# A helical minibinder against a LysR-family regulator

The target was a LysR-family transcriptional regulator from Rhodospirillales.

Target sequence: MRLPPLNALRVFEAAARHLSFTKAAEELHVTQAAVSQQVRGLEEQLGVPLFRRLNRALLLTDTGQRYAVAVRGALEQIAEATAALRPAREDDGSMTVSVMPSFAHKWLMPRLGRFLDRHPEISLRVHASFEAVDFDRDRIDCALRQGTGGYDGLYSELLLAEEVTPMCAPAVAARLHDPRDLLRETLLYDYGADWQDWLAAAGVTGGTLPKGTEFFDSSMALQVAMDARGVVLGRTGLAADDLASGRLVAPFPVRLPYAYATWFVCPRGTEDHPKIKAFRDWLREECAAFGSAAPPVPLPHVPLRSFFPGDDR

The starting binder was a three-helix protein of 70 residues.

Starting sequence: MNFDLTPDEMFKLFRDAREAFRKRAKDIDPSDREALEKLFEEVFEEFKDKMHPLSLNLVLSSIYVAKVSQ

This is the structural model for those sequences.
Amino acid sequence: MRLPPLNALRVFEAAARHLSFTKAAEELHVTQAAVSQQVRGLEEQLGVPLFRRLNRALLLTDTGQRYAVAVRGALEQIAEATAALRPAREDDGSMTVSVMPSFAHKWLMPRLGRFLDRHPEISLRVHASFEAVDFDRDRIDCALRQGTGGYDGLYSELLLAEEVTPMCAPAVAARLHDPRDLLRETLLYDYGADWQDWLAAAGVTGGTLPKGTEFFDSSMALQVAMDARGVVLGRTGLAADDLASGRLVAPFPVRLPYAYATWFVCPRGTEDHPKIKAFRDWLREECAAFGSAAPPVPLPHVPLRSFFPGDDR
Amino acid sequence: MNFDLTPDEMFKLFRDAREAFRKRAKDIDPSDREALEKLFEEVFEEFKDKMHPLSLNLVLSSIYVAKVSQ
């Protein structure tokens, strides 16, 4: 089997992904000159150009684009196989989980005691953060994230699909008989769900949305709604316990799918490591208690910076 | 790309992106996924340099889901 040097392929893949020798050098912890030399050596050995410059931008040739796709795929398979050889990262019984803050507070924390009782040998650290997750840099074993799933180089498993519907305290619900009544209430705004869309689905046309408090954290909006200070477009998974207790009620039957689902995510090849599998299996059991929601609506693919570093598709 | 936005500017951009999609999607059949996906991409390109792309993705995904679920 005749191959180019593997280090040259690794350098080429990074340079192709960044379209920048400087950024590839930063990622690989080498100099820009070393990256440039490796790429030139590869192009010389293959007898074809892989990059070209246009107006001070670095671009792939057509051949370079096809080769980058193939090389990235091969390197990912090697990385996956290599990760599968590891028994566990730091076999000390500890596990670090990154969780979106609202999901950590409203869903995970109330249930976590059952996991810890079942697995007293696991020392769990929960890191609640909105930030993109870098499993290696931040030494995170797995994550519970709102998103689209299907992350390149990562294992992802659907845990929970959600819907949104108006939710409020019982005292507020007592004066809500028709969806149009919402236009005279204090509405709580979350950027992940839109009142205009829900009202249209409920048959309300026309009218002006009342001004109201805007939230970046869905759990805060739920708390304000429980205090009878407004109506929120609540997420059924986040609000499940509050609905069951009667602290929140959903006065109307209309529901819209929430755009994102909650996904279990870990480095590919680690999903069956004993402590990760124990957590993943437990999460699956706990999510099954909510019944079967319809699968998430498939979303358009857009080229964007990854929810996870290294996933640039 | 760095976005130095106030909260008010952020929420205004969320509304503007939604409205851009909603207005252009008005006459598209909810079952026409190809047309709606093309519109999604067009609006995403229009706003991608104005706000964080993950926030833009969530905002546009919200209105897209509402449209295809009609």

The site consisted mostly of loops. It offered aromatic rings (Tyr191, Phe216, Tyr260), acidic groups (Asp194, Asp197, Glu214) and a proline-rich stretch from Val297 to Phe307. Residues numbered above 70 belong to the target, and the rest to the binder. All structures and outcomes were computed, and no binding was measured. Each mutant was compared with the parent sequence, the best design up to that point.

## 1. F14I+F40H+V65I

The modelled interface deteriorated sharply. In helix 1, Phe14 had packed against Tyr191 and Phe216, whereas isoleucine reached only Tyr191. In helix 2, His40 kept Pro300 but lost Val302. Ile65, in helix 3, added Leu299 to valine's contacts. The whole binder also shifted, so no single edit could be blamed.

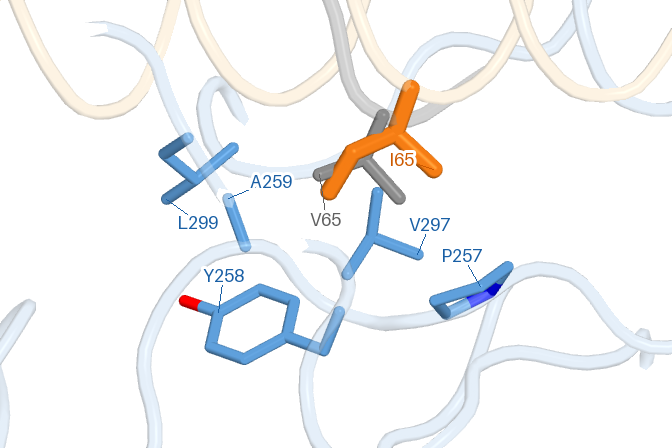
V65I near Pro257, Ala259, Val297 and Leu299, with the old side chain gray, the new one orange and target residues blue. In every panel, a dashed line is a polar contact in that particular model; the discussion ignores those that don't recur across predictions.

## 2. N57H

This helix 3 edit was predicted to be advantageous. Asn57 had hydrogen-bonded to Tyr260 and rested against Leu304. Histidine preserved both interactions and added packing against Tyr260 and Leu299, probably because its ring combines polar nitrogens with a flat surface. The mutant became the parent sequence.

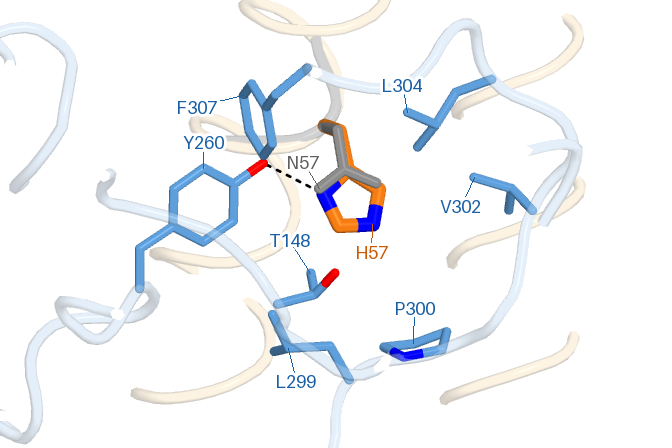
N57H among Tyr260, Leu299 and Leu304.

## 3. R22Y

R22Y was expected to reduce affinity. From helix 1, Arg22 had formed salt bridges with Asp194 and Asp197 and a hydrogen bond with Gln196. Uncharged tyrosine only grazed Gln196. Arg18 picked up Asp197 but lost its hydrogen bond to the Tyr191 backbone, suggesting that one arginine could not do the work of two. The edit was dropped.

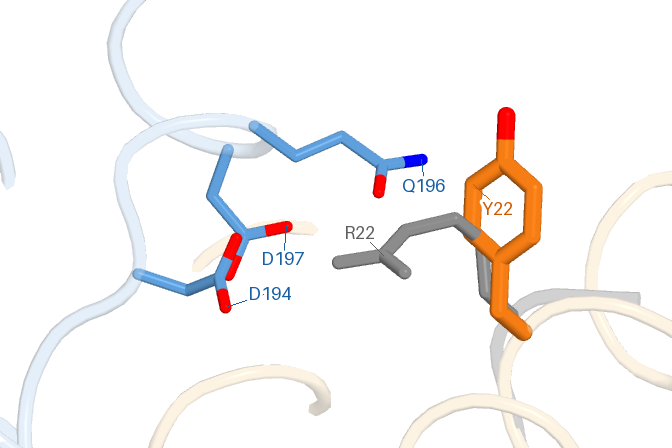
R22Y beside Asp194, Gln196 and Asp197.

## 4. F14Y+S62Y+I63L

The combination was predicted to be highly damaging and was discarded. Tyr14 kept Tyr191 but lost Phe216. In helix 3, Ser62 had hydrogen-bonded to the Gly192 backbone; tyrosine instead lay against Val164, Ala193, Asp194 and Asp197. Position 63 remained peripheral. Trading a backbone bond for bulk beside two carboxylates may have been costly, but that edit was not isolated.

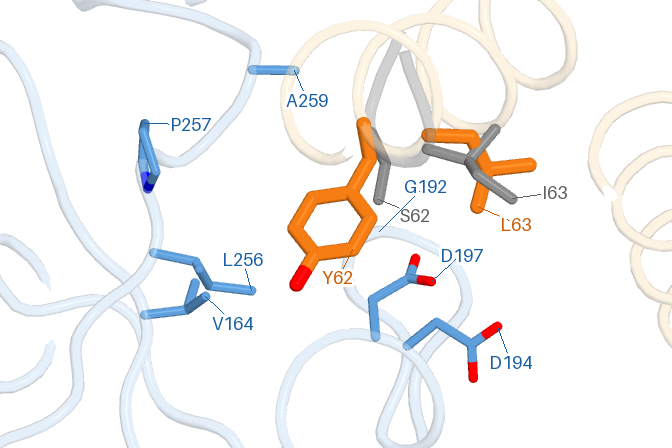
S62Y and I63L near Val164, Gly192, Asp194 and Asp197.

## 5. R18N+R22K+F44H

The modelled interface deteriorated severely, and the mutant could not be placed reliably on the target. The edits removed both arginines facing Asp194, along with the helix 2 phenylalanine that covered Val302. Asparagine is short and neutral, and lysine offers fewer hydrogen bonds than arginine, so the acidic patch was plausibly left poorly matched. The parent sequence stood.

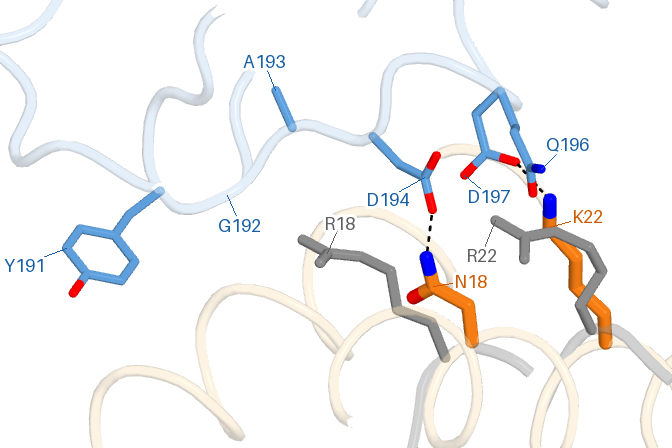
R18N and R22K with Tyr191, Asp194, Gln196 and Asp197.

## 6. S61V

This single edit was expected to reduce affinity greatly and was rejected. Ser61, in helix 3, had sat against Leu299. Valine met Ala259 instead, while Val65 lost Ala259 and Phe11 lost Tyr191. These knock-on changes suggested that a branched side chain fitted poorly here and disturbed the seating of the binder.

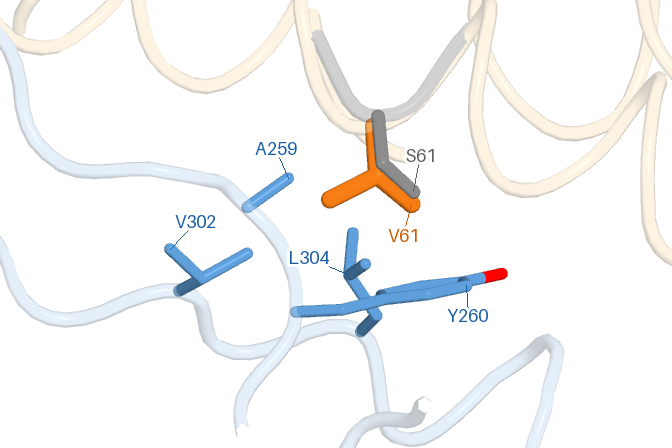
S61V near Ala259 and Tyr260, with the old binder laid onto the new pose.

## 7. E41Q

E41Q was predicted to be tolerated. Glu41, in helix 2, had only skimmed His301 and Val302. Glutamine made a hydrogen bond to the His301 backbone, but at this edge it may merely have replaced one with water. With no clear gain, the parent sequence was retained.

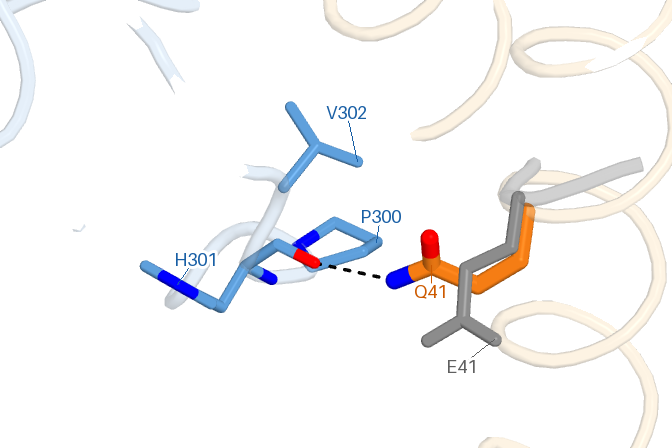
E41Q beside Pro300, His301 and Val302.

## 8. F14M+R22Y+E41I

A large loss of affinity was predicted, and the mutant was set aside. Tyr22 again forfeited both salt bridges, Met14 lost Phe216, and Ile41 stayed as marginal as glutamate. Leu58 also lost Tyr191. The result was worse than for R22Y alone, implicating at least one of the other edits.

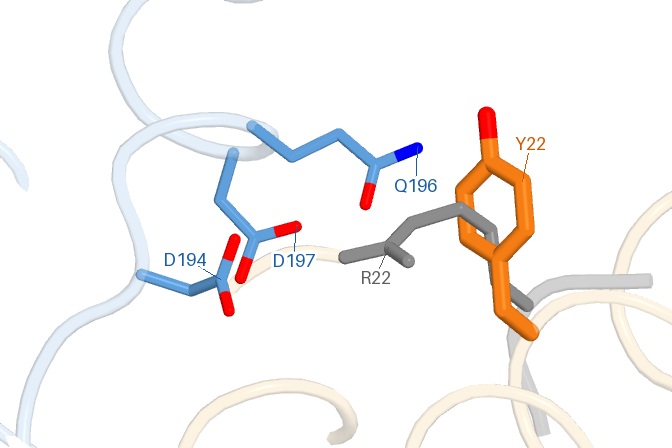
R22Y with Asp194, Gln196 and Asp197.

## 9. L54E

The modelled interface was essentially unaffected. Leu54, in helix 3, had packed against Leu304, Ser306 and Phe307. Glutamate gave up Leu304, kept the other two and hydrogen-bonded to Ser306. The position was apparently exposed enough to accept a charge, but the edit was not adopted at this stage.

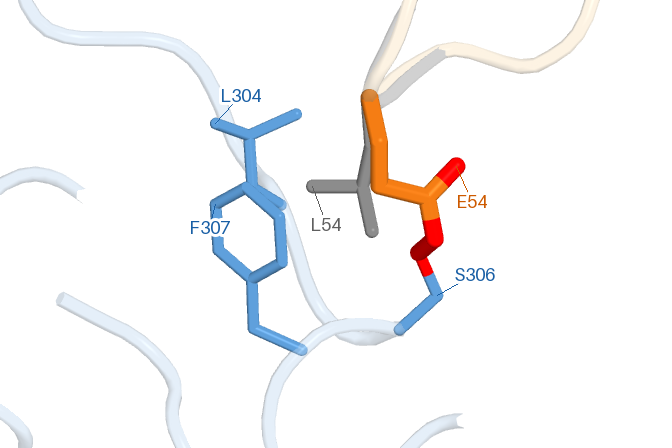
L54E near Leu304, Ser306 and Phe307, with the old binder laid onto the new pose.

## 10. F11M+F40I+P53M

These edits were predicted to be very damaging and were not kept. Phe11, in helix 1, had spanned Tyr191, Glu214 and Phe216; methionine lost Tyr191. Ile40 retained Pro300 and Val302, although neighbouring Phe44 lost Val302. Met53 reached Phe307, where proline had only brushed Leu304. Losing two aromatic rings may have outweighed that addition.

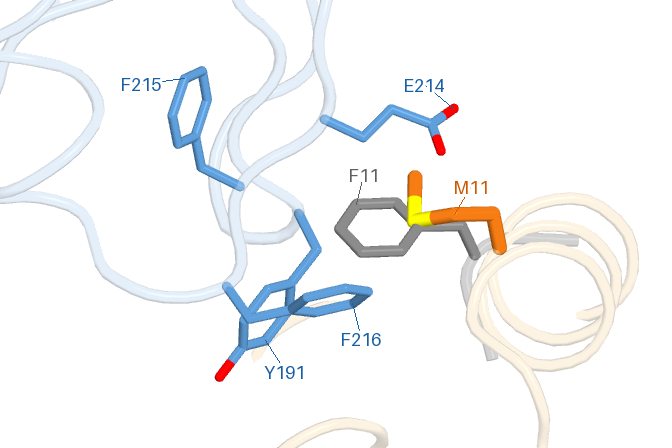
F11M facing Tyr191, Glu214 and Phe216.

## 11. E37D

Shortening this helix 2 side chain left predicted affinity about the same. Both glutamate and aspartate rested on Pro300, so the contact probably did not require length. The parent sequence was unchanged.

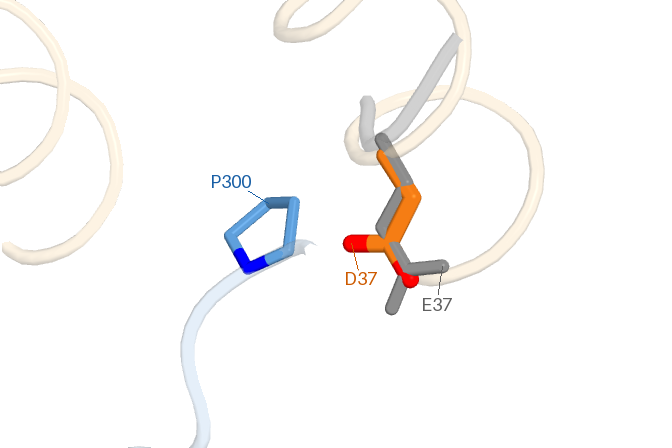
E37D next to Pro300.

## 12. L54M

L54M was predicted to be neutral and was not carried forward. Methionine kept only Phe307 of leucine's three partners. Together with L54E, this suggested that packing at position 54 contributed little.

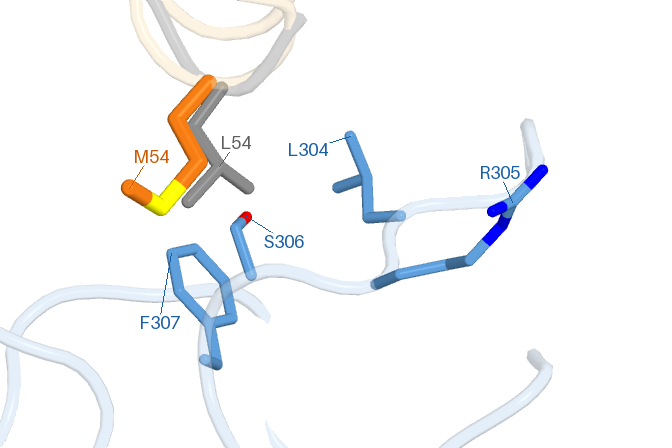
L54M near Leu304, Ser306 and Phe307.

## 13. F11L+F40V+I63R

The modelled interface deteriorated drastically, leaving no trustworthy binding arrangement, and the mutant was discarded. Smaller aliphatic residues replaced the rings that had covered Tyr191 and Phe216 on one side and Pro300 and Val302 on the other. Ile63 had scarcely reached Asp197. Weakening both hydrophobic patches was a plausible cause, though a role for Arg63 could not be excluded.

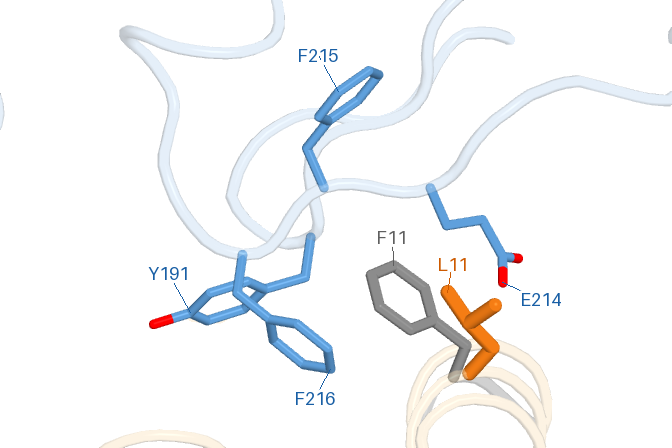
F11L near Tyr191, Glu214 and Phe216, with the mutant laid onto the earlier design's pose.

## 14. E37A+L54E+S62N

This mutant was expected to enhance affinity and became the parent sequence. Ala37 still touched Pro300, while Glu54 largely withdrew from the target. Asn62 kept serine's hydrogen bond to the Gly192 backbone, added one to the Ala259 backbone and packed against Gly192, Ala193, Tyr258 and Ala259. Leu58 also gained Tyr258, although Phe14 lost Phe216. An amide bridging two loops was the likeliest source of the gain, but neither S62N nor E37A was tested alone.

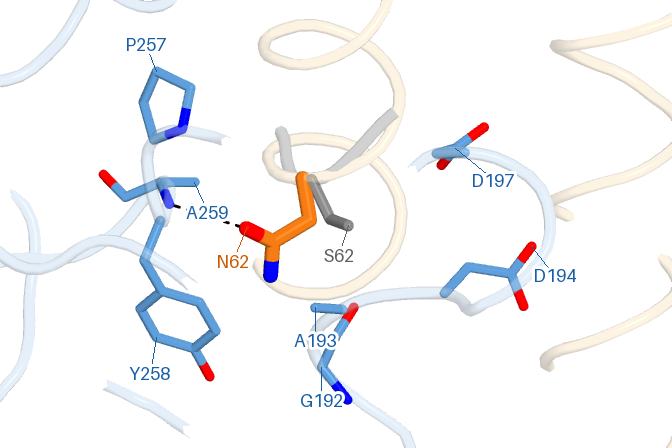
S62N among Gly192, Ala193, Tyr258 and Ala259.

## 15. S61D

The modelled interface deteriorated, and the edit was rejected. Aspartate kept serine's contact with Leu299, formed a salt bridge with Arg305 and hydrogen-bonded to Tyr260. However, His57 lost both its hydrogen bond and its packing with Tyr260. As with valine, a larger residue at position 61 seemed to come at the expense of its neighbours.

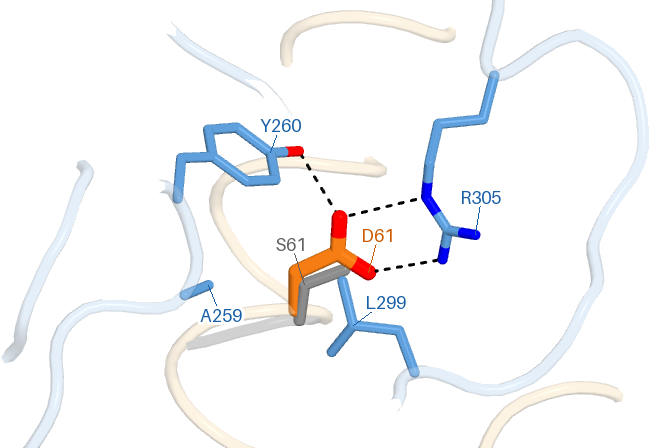
S61D near Tyr260, Leu299 and Arg305, with the old binder laid onto the new pose.

## 16. I63A

I63A was predicted to be tolerated. Alanine, like isoleucine, made only glancing contact with Asp197, and Asn62 lost just its packing on Ala193. The larger side chain appeared dispensable, but removing it brought no advantage and the parent sequence stood.

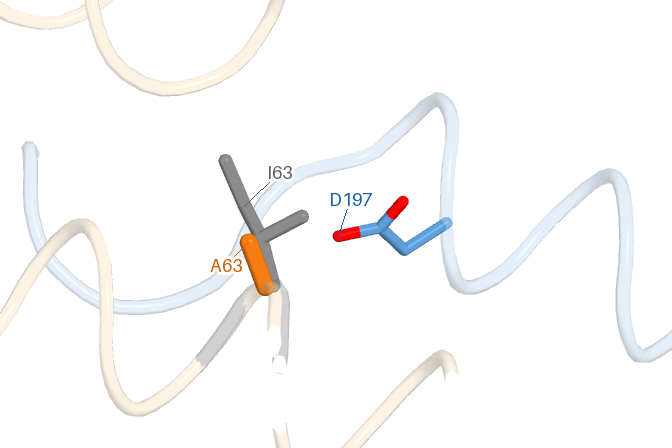
I63A beside Asp197.

## What the predictions favored

The best design was mutant 14, which carried E37A+L54E+N57H+S62N. Its interface was modelled with confidence and was predicted to be far better than that of the starting binder.

Final sequence: MNFDLTPDEMFKLFRDAREAFRKRAKDIDPSDREALAKLFEEVFEEFKDKMHPESLHLVLSNIYVAKVSQ

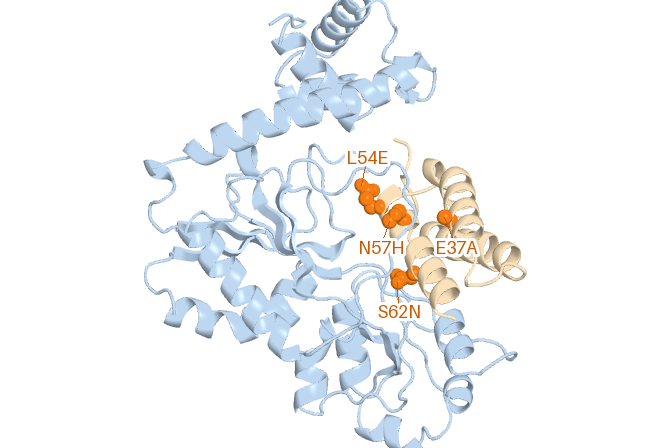
The final complex, with the target pale blue, the binder pale orange and side chains that differ from the start as orange spheres.

The predictions favored compact polar side chains that both hydrogen-bonded and packed: histidine at 57 against Tyr260 and, less certainly, asparagine at 62 between the Gly192 and Ala259 backbones. Nearby, serine at 61 outperformed both larger replacements. The acidic patch at Asp194 and Asp197 was best served by arginine at 22, probably supported by Arg18.

Phenylalanines at 11 and 14 covered the Tyr191 region, and those at 40 and 44 covered the Pro300–Val302 stretch. Every mutant that replaced one fared much worse, although each also carried other edits. Positions 37, 41, 54 and 63 were more permissive. Overall, the predictions favored keeping the aromatic rings and arginines, and avoiding bulk at 61 or new contacts that displaced established ones.